Scientist: The target is the crossover junction endodeoxyribonuclease RusA.

Target sequence: MTNVNLDLPFPPSGNHMYKHTRQGHHYLTPLAREYYNLVATKVRMQCGVLELATPLEVICTLFPPDKRRRDLDNAWKVIGDSLTKSSFWLDDKWIRKLTLQWGEVQTPAMARLFIGNYVEKETTL

Starting binder: GLETVIAMRKFLSDQLTVAWAGWMKKLEENGNYEDKDAAEAYKAKVKELEDFDAKLAKIQALLQ

This is the structural model for those sequences.
Amino acid sequence: MTNVNLDLPFPPSGNHMYKHTRQGHHYLTPLAREYYNLVATKVRMQCGVLELATPLEVICTLFPPDKRRRDLDNAWKVIGDSLTKSSFWLDDKWIRKLTLQWGEVQTPAMARLFIGNYVEKETTL
Amino acid sequence: GLETVIAMRKFLSDQLTVAWAGWMKKLEENGNYEDKDAAEAYKAKVKELEDFDAKLAKIQALLQ
Repeated sequence: MTNVNLDLPFPPSGNHMYKHTRQGHHYLTPLAREYYNLVATKVRMQCGVLELATPLEVICTLFPPDKRRRDLDNAWKVIGDSLTKSSFWLDDKWIRKLTLQWGEVQTPAMARLFIGNYVEKETTL
Repeated sequence: GLETVIAMRKFLSDQLTVAWAGWMKKLEENGNYEDKDAAEAYKAKVKELEDFDAKLAKIQALLQ
């Protein structure tokens, strides 16, 4: 089984990735574009061949810059979207098991991902 | 040689991570989600990496 370890920059707050117009349109902020470009750079530098169409297990540990309250699932949405944008996987639907957790406060803040194959048990009816 | 190039590229990548974290910290501290000085420091590090890679491409072309 080939596993991938990936260190990513700590994501911006999810509520700053998009802006809304009065007409209901959404657009990607300049900050979000910079984060996506940085993630693409980090993926290119750290990863070999991507396995895009197998069941996956992902463990994501977020090391925040301070003790301020932050929403864990909003942070994951930014990271997951950035990895899809970087073509790290075809679609995050291949994730069968996702573990999200906080790590210790750290400078620089970052996210650490462990990505491996998820082996499903055979189901007998 | 090659080991030195790989190490320098990693060093520049690590500096990008530090600059990004500094920019995000300033955004959160200021309540305004843009700090011009921190953003420019980050973008300068992006340019350093891009310039390094451009020099590598030039050197590789000359060795052919």

Colleague: All structures and binding effects here are computed estimates, with no experimental test behind them.

Scientist: The first trial is D53E, in the binder's second helix, where the aspartate has no steady contact with the target. What happens?

Colleague: Predicted binding is improved, and this becomes the working design. E53 forms a salt bridge with target R44, probably because the extra methylene brings its charge within reach.

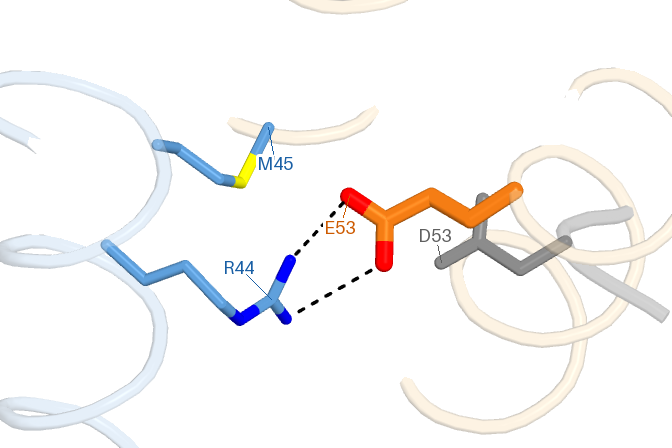
D53E near target R44 and M45, with the old side chain gray, the new one orange and target residues blue. These views use one predicted model apiece and draw its polar contacts as dashes; the text follows the consensus of the predictions, so the two can differ.

Scientist: What about E28D, in the first helix? The glutamate lies against target R68 and pairs with its charge.

Colleague: Predicted binding is essentially unchanged, so E28 stays. Aspartate keeps both interactions and adds a salt bridge to target R70. This basic patch seems to accept either acid.

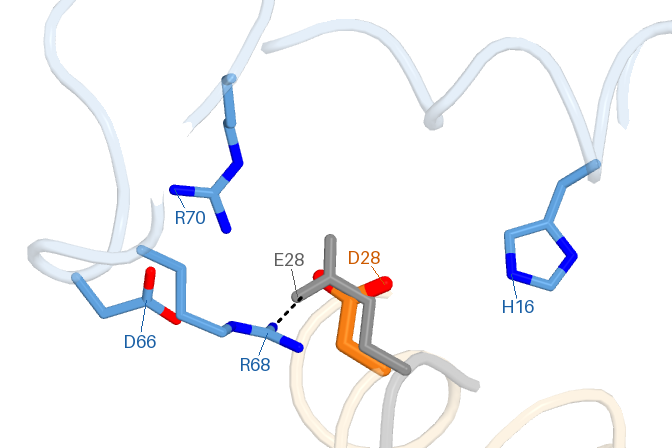
E28D with target H16, D66, R68 and R70.

Scientist: Next is W23Y+E34D. Binder W23, in the first helix, rests on target L31 and E34. The binder's own E34, in the loop, has no steady partner.

Colleague: Predicted binding is greatly improved, and both swaps are kept. Y23 retains target L31, while D34 forms a salt bridge with target K19. Binder Y33 replaces L27 against target H16, and binder Y42 moves from target L38 to E34. The new charge pair may anchor the loop, but neither swap can be credited separately.

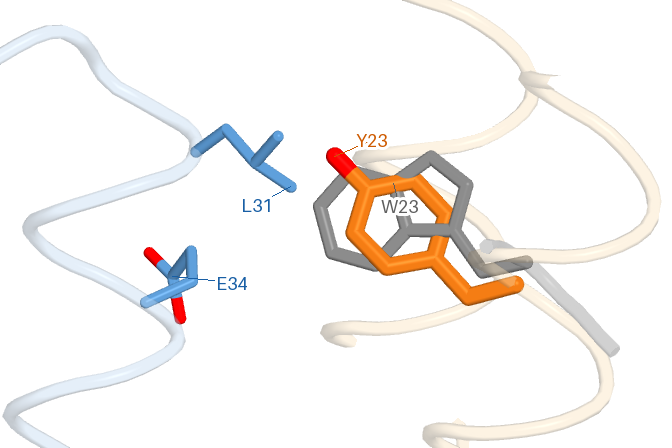
W23Y beside target L31 and E34.

Scientist: And L16I+V18F, both in the first helix? L16 sits against target L38 and M45, and V18 against target P108.

Colleague: The pair is dropped, with predicted binding sharply reduced. I16 keeps target L38 but loses M45, while F18 still meets P108. Isoleucine's branching near the backbone may fit poorly, or phenylalanine may be too bulky.

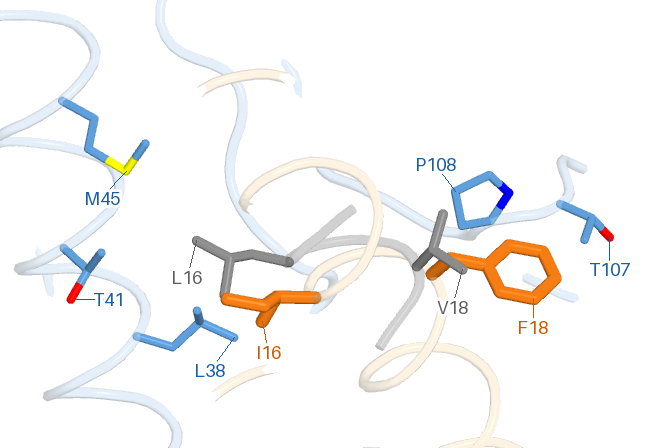
L16I+V18F with target L38, T41, M45, T107 and P108.

Scientist: How does M24W+Y33N+D34W fare? In the first helix, M24 contacts target P12 and L31. In the loop, Y33 touches target H16 and D34 pairs with target K19.

Colleague: Predicted binding is greatly reduced, and the working design stands. The variant cannot be placed reliably, so its contacts are unknown. Crowding at position 24, or losing the loop's tyrosine or charge, could each contribute.

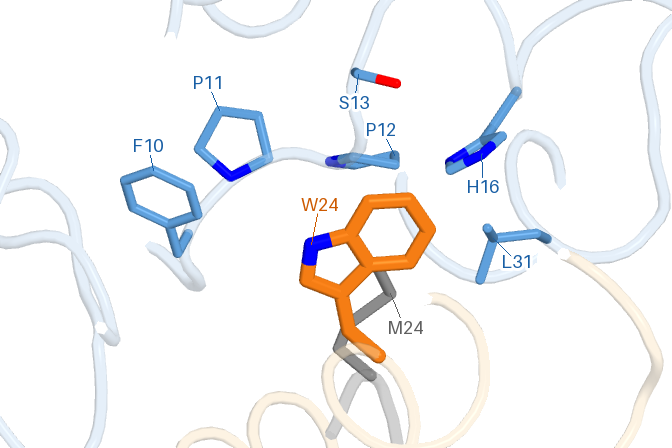
M24W among target F10, P12, H16 and L31.

Scientist: What does L16A do alone, given that leucine's contacts with target L38 and M45?

Colleague: It leaves predicted binding strongly reduced, so L16 stays. Alanine only grazes target L38, and binder E50 and E53 lose their polar links to target T41 and R44. Leucine's nonpolar bulk probably seats the binder against this target helix.

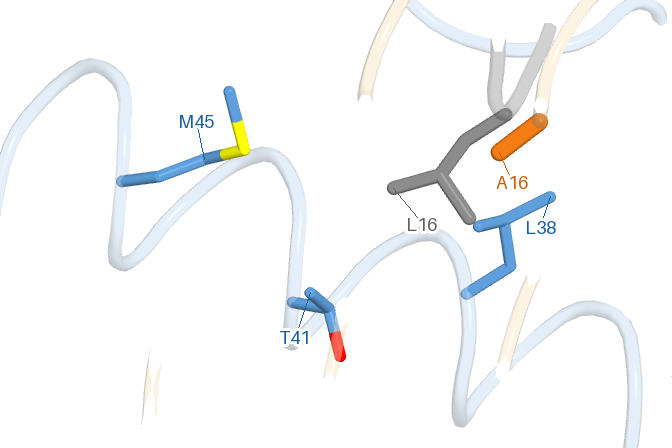
L16A facing target L38, T41 and M45.

Scientist: Take R9Q+Y42N. R9, in the first helix, is near the similarly charged target R44. Y42, in the second, leans on target E34.

Colleague: Predicted binding is reduced, and neither swap is kept. Q9 scarcely reaches target M45, and N42 only brushes target E34. Losing the aromatic surface may cost more than easing the repulsion gains.

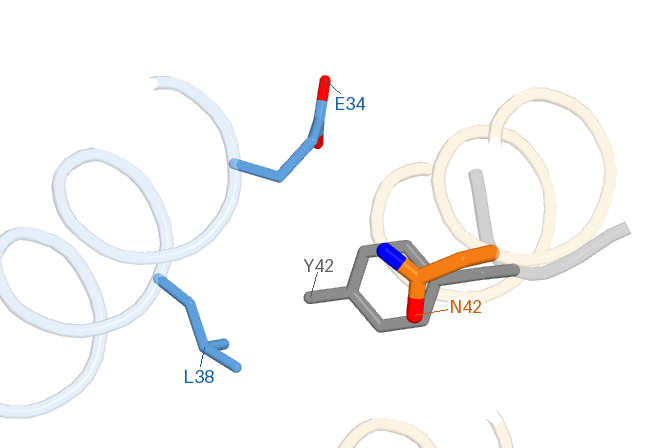
Y42N near target E34 and L38.

Scientist: Now S13D+A19V+A39M. In the first helix, S13 hydrogen-bonds to target K42, including through backbone. Neither A19 in that helix nor A39 in the second has a steady target contact.

Colleague: All three join the working design, because predicted binding is improved. D13 keeps the backbone bond, forms a salt bridge with target K42, touches M45 and Q46, and hydrogen-bonds to Q46. M39 reaches target P30 and E34, while V19 finds no partner. Either the charge pairing or the added packing could be responsible.

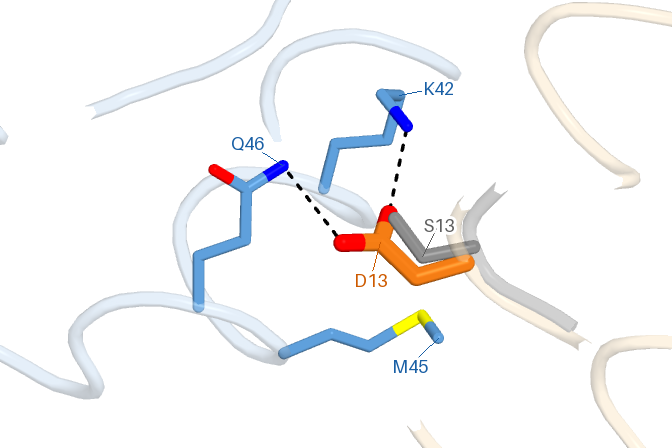
S13D with target K42, M45 and Q46.

Scientist: What follows from Y23R+E53H? Y23 rests on target L31, and E53 at this stage lies against target M45.

Colleague: Predicted binding is greatly reduced, so both are discarded. H53 still touches target M45. R23 trades target L31 for a salt bridge with target E34, against which binder M39 and K43 stop packing. The new charge pair may be a poor substitute for that packing, though removing the acid at 53 could matter too.

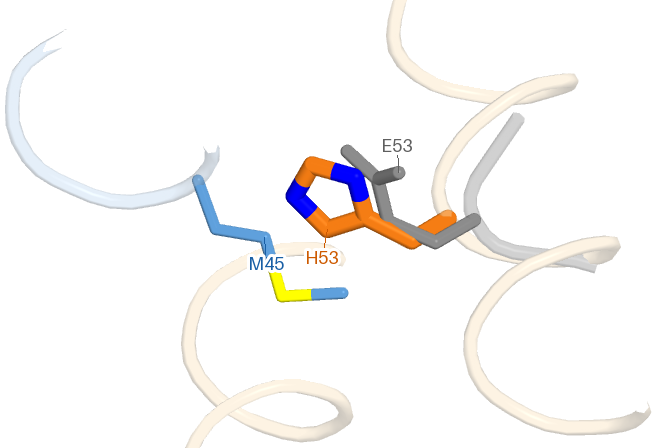
E53H next to target M45.

Scientist: Consider D13S+Y23F. D13 engages target K42, M45 and Q46, while Y23 contacts target L31.

Colleague: Predicted binding is about the same, and the working design is retained. S13 hydrogen-bonds to target K42, and F23 keeps target L31. Unless the swaps offset each other, neither the aspartate's extra contacts nor the tyrosine hydroxyl seems essential.

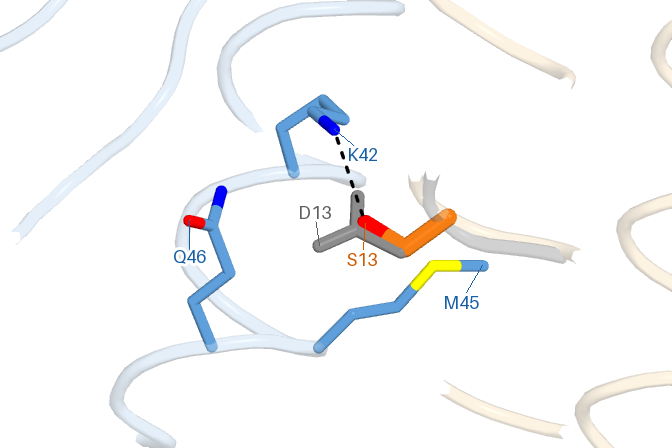
D13S beside target K42, M45 and Q46.

Scientist: And T4E, early in the first helix, where threonine makes no lasting target contact?

Colleague: That leaves predicted binding effectively unchanged, and T4 remains. Glutamate finds no partner either, presumably because the position lies outside the interface.

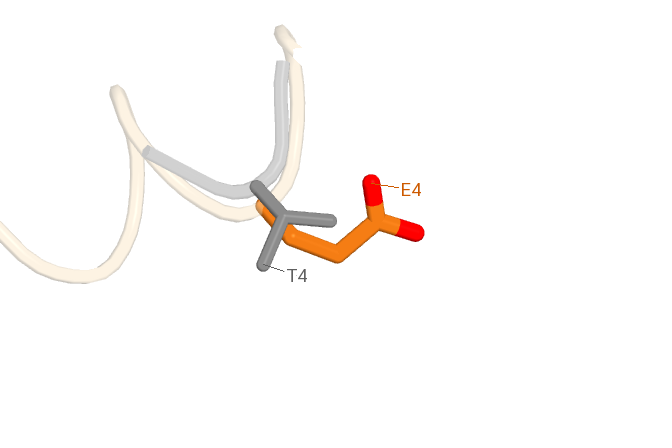
T4E, with no target residue close enough to draw.

Scientist: How about D13E+E28D? D13 contacts target K42, M45 and Q46. E28 pairs with target R68, close to the acidic target D66.

Colleague: Here predicted binding is severely reduced, and the pair is set aside. No dependable bound arrangement emerges to explain why. E28D was tolerated earlier, which casts suspicion on the longer acid at 13 or on the combination.

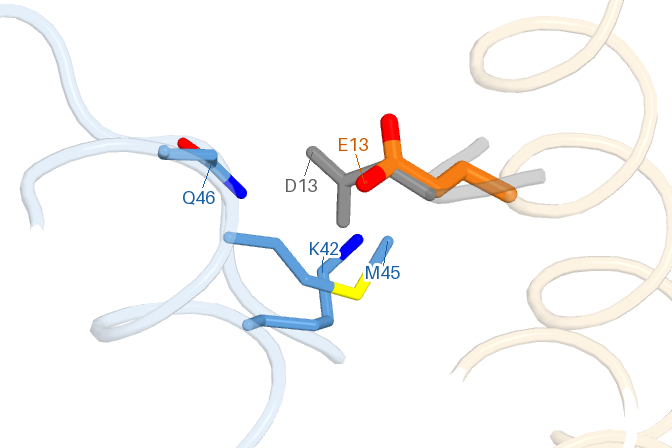
D13E laid onto the earlier design's pose, with target K42, M45 and Q46.

Scientist: Then D13E+T17S? D13 has those same partners, and T17, a helical turn along, hydrogen-bonds to target K42 and touches P108.

Colleague: Predicted binding is reduced, so D13 and T17 stay. E13 keeps the backbone bond and target M45 but loses the salt bridge and target Q46. S17 only skims target L8, P9, K42 and P108. Both swaps plausibly loosen the hold around that lysine.

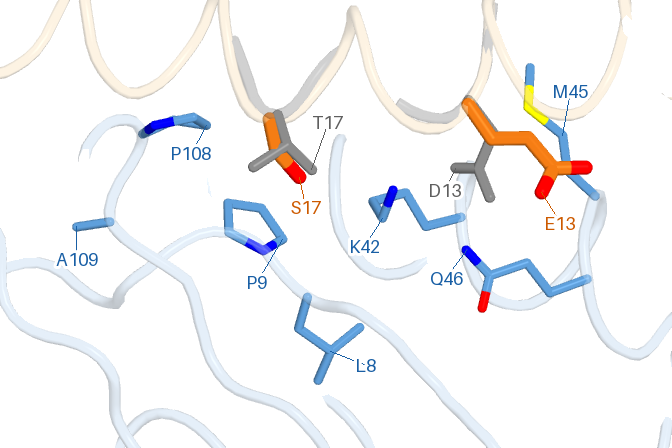
D13E+T17S with target L8, P9, K42, M45, Q46 and P108.

Scientist: What about L12E+D34L? L12, in the first helix, lightly touches target M45, and D34 pairs with target K19.

Colleague: Predicted binding is greatly reduced, and neither carries forward. The model gives no trustworthy placement. Leucine cannot keep the loop's salt bridge, and a charge beside target M45 may be unfavorable, but both explanations are conjecture.

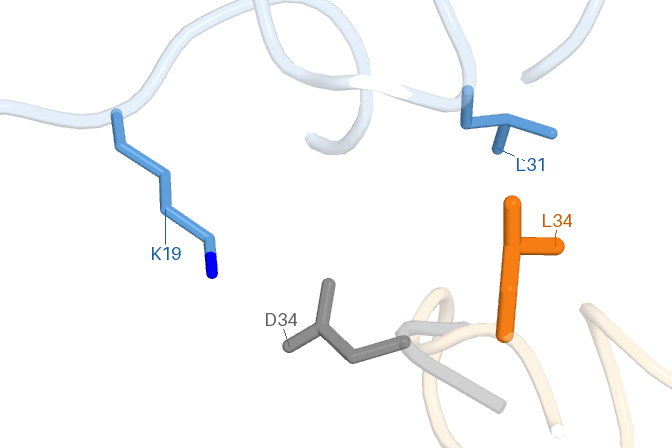
D34L laid onto the earlier design's pose, with target K19 and L31.

Scientist: Next comes D13F+E28D, changing the binder's contacts with target K42, M45 and Q46 at one site and target R68 at the other.

Colleague: With predicted binding heavily reduced, the working design holds. F13 lies across target L38, T41, K42 and M45 without hydrogen bonds. D28 makes a backbone hydrogen bond with target R68 and a salt bridge with R70. The binder shifts, and its T17 loses target K42 and P108. The large ring probably pushes the helix out of place.

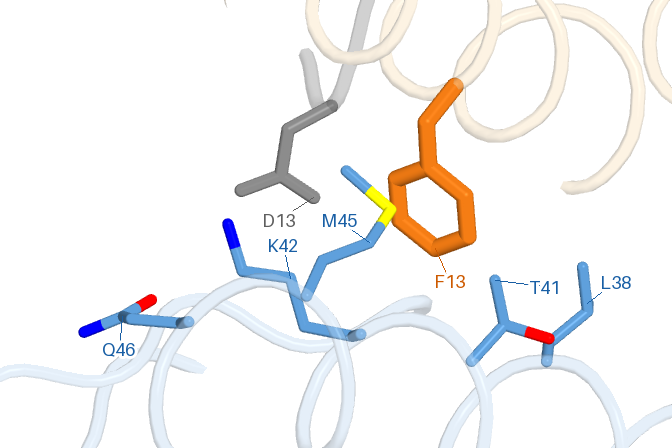
D13F among target L38, T41, K42, M45 and Q46.

Scientist: What happens with T17M+M39I? T17 contacts target K42 and P108, and M39 rests on target P30 and E34.

Colleague: Predicted binding is reduced, and both are left out. M17 touches target L8, P9, K42 and M110 but lacks threonine's hydrogen bond. I39 keeps the same partners, although binder K43 loses its salt bridge to target E34. The added packing apparently fails to repay the lost polar interactions.

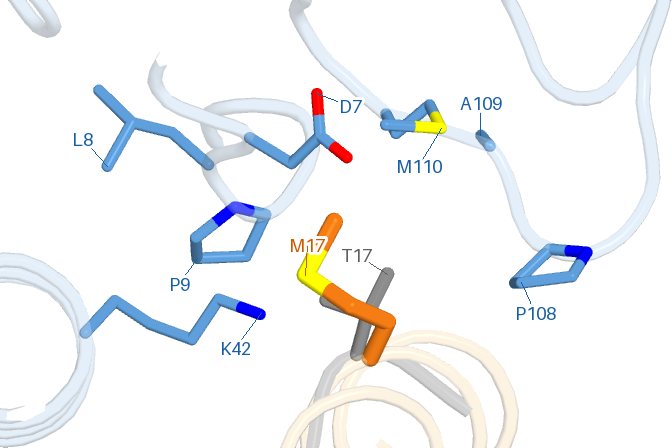
T17M with target L8, P9, K42, P108 and M110.

Scientist: And D13Q+L27H? D13 pairs with target K42 and touches M45 and Q46. L27, late in the first helix, meets target L31.

Colleague: This pair also leaves predicted binding reduced and is not adopted. Q13 retains the backbone bond and target M45, without the salt bridge or Q46. H27 has no steady contact. Either loss may count, though glutamine, like glutamate, may be too long for position 13.

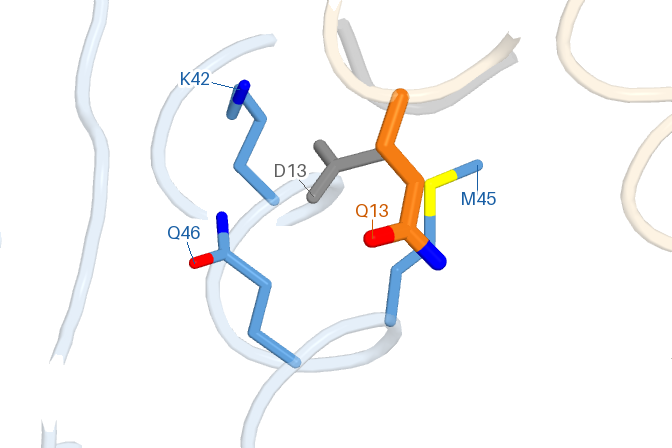
D13Q near target K42, M45 and Q46.

Scientist: What does L27N do by itself, where leucine touches target L31?

Colleague: Predicted binding is practically unchanged, so L27 is retained. Asparagine hardly reaches target L31, suggesting that this contact matters little. That points tentatively to D13Q in the previous trial, although histidine could carry its own cost.

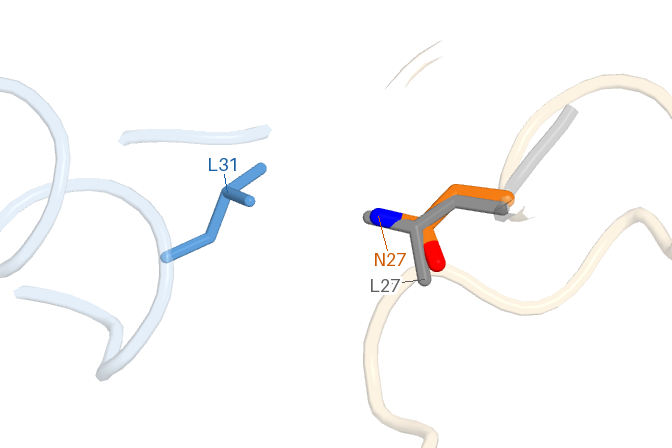
L27N beside target L31.

Scientist: Which design is best overall?

Colleague: The one carrying S13D+A19V+W23Y+E34D+A39M+D53E. Its predicted binding is greatly improved over the start, and its interface is modeled with confidence.

Final binder: GLETVIAMRKFLDDQLTVVWAGYMKKLEENGNYDDKDAMEAYKAKVKELEDFEAKLAKIQALLQ

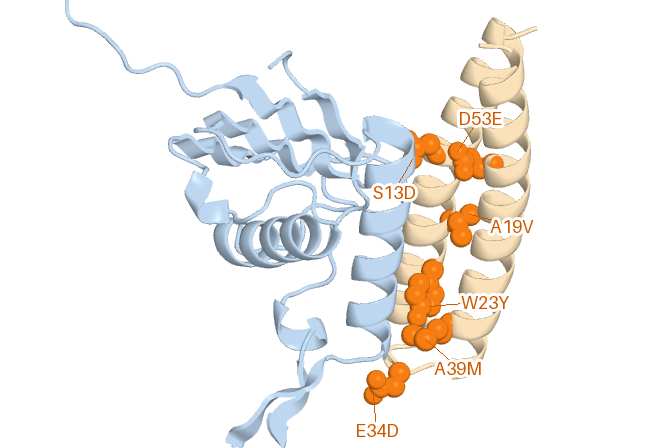
The final complex, with the target pale blue, the binder pale orange and side chains that differ from the start as orange spheres.

Scientist: So what does this target want from a binder?

Colleague: The predictions favor a first helix with a fitted nonpolar face. Leucine at 16, against target L38 and M45, has the clearest support. Binder W20, never varied, nestles among target P9, P12, L31, Y35 and L38 and hydrogen-bonds to the backbone of target F10. Binder M24 and either tyrosine or phenylalanine at 23 cover target L31.

Around target K42, they favor compact hydrogen-bonding residues: aspartate or serine at 13 and threonine at 17. Acids at binder positions 28 and 34 complement target R68 and K19. On the second helix, glutamate is preferred to aspartate at 53, although its salt bridge does not persist in the final model, and M39 adds packing.

Avoid shrinking position 16 to alanine. Combined swaps also argue, less directly, against long or bulky residues at 13, arginine at 23 and hydrophobic replacements for binder D34. Positions 4 and 27 appear more tolerant.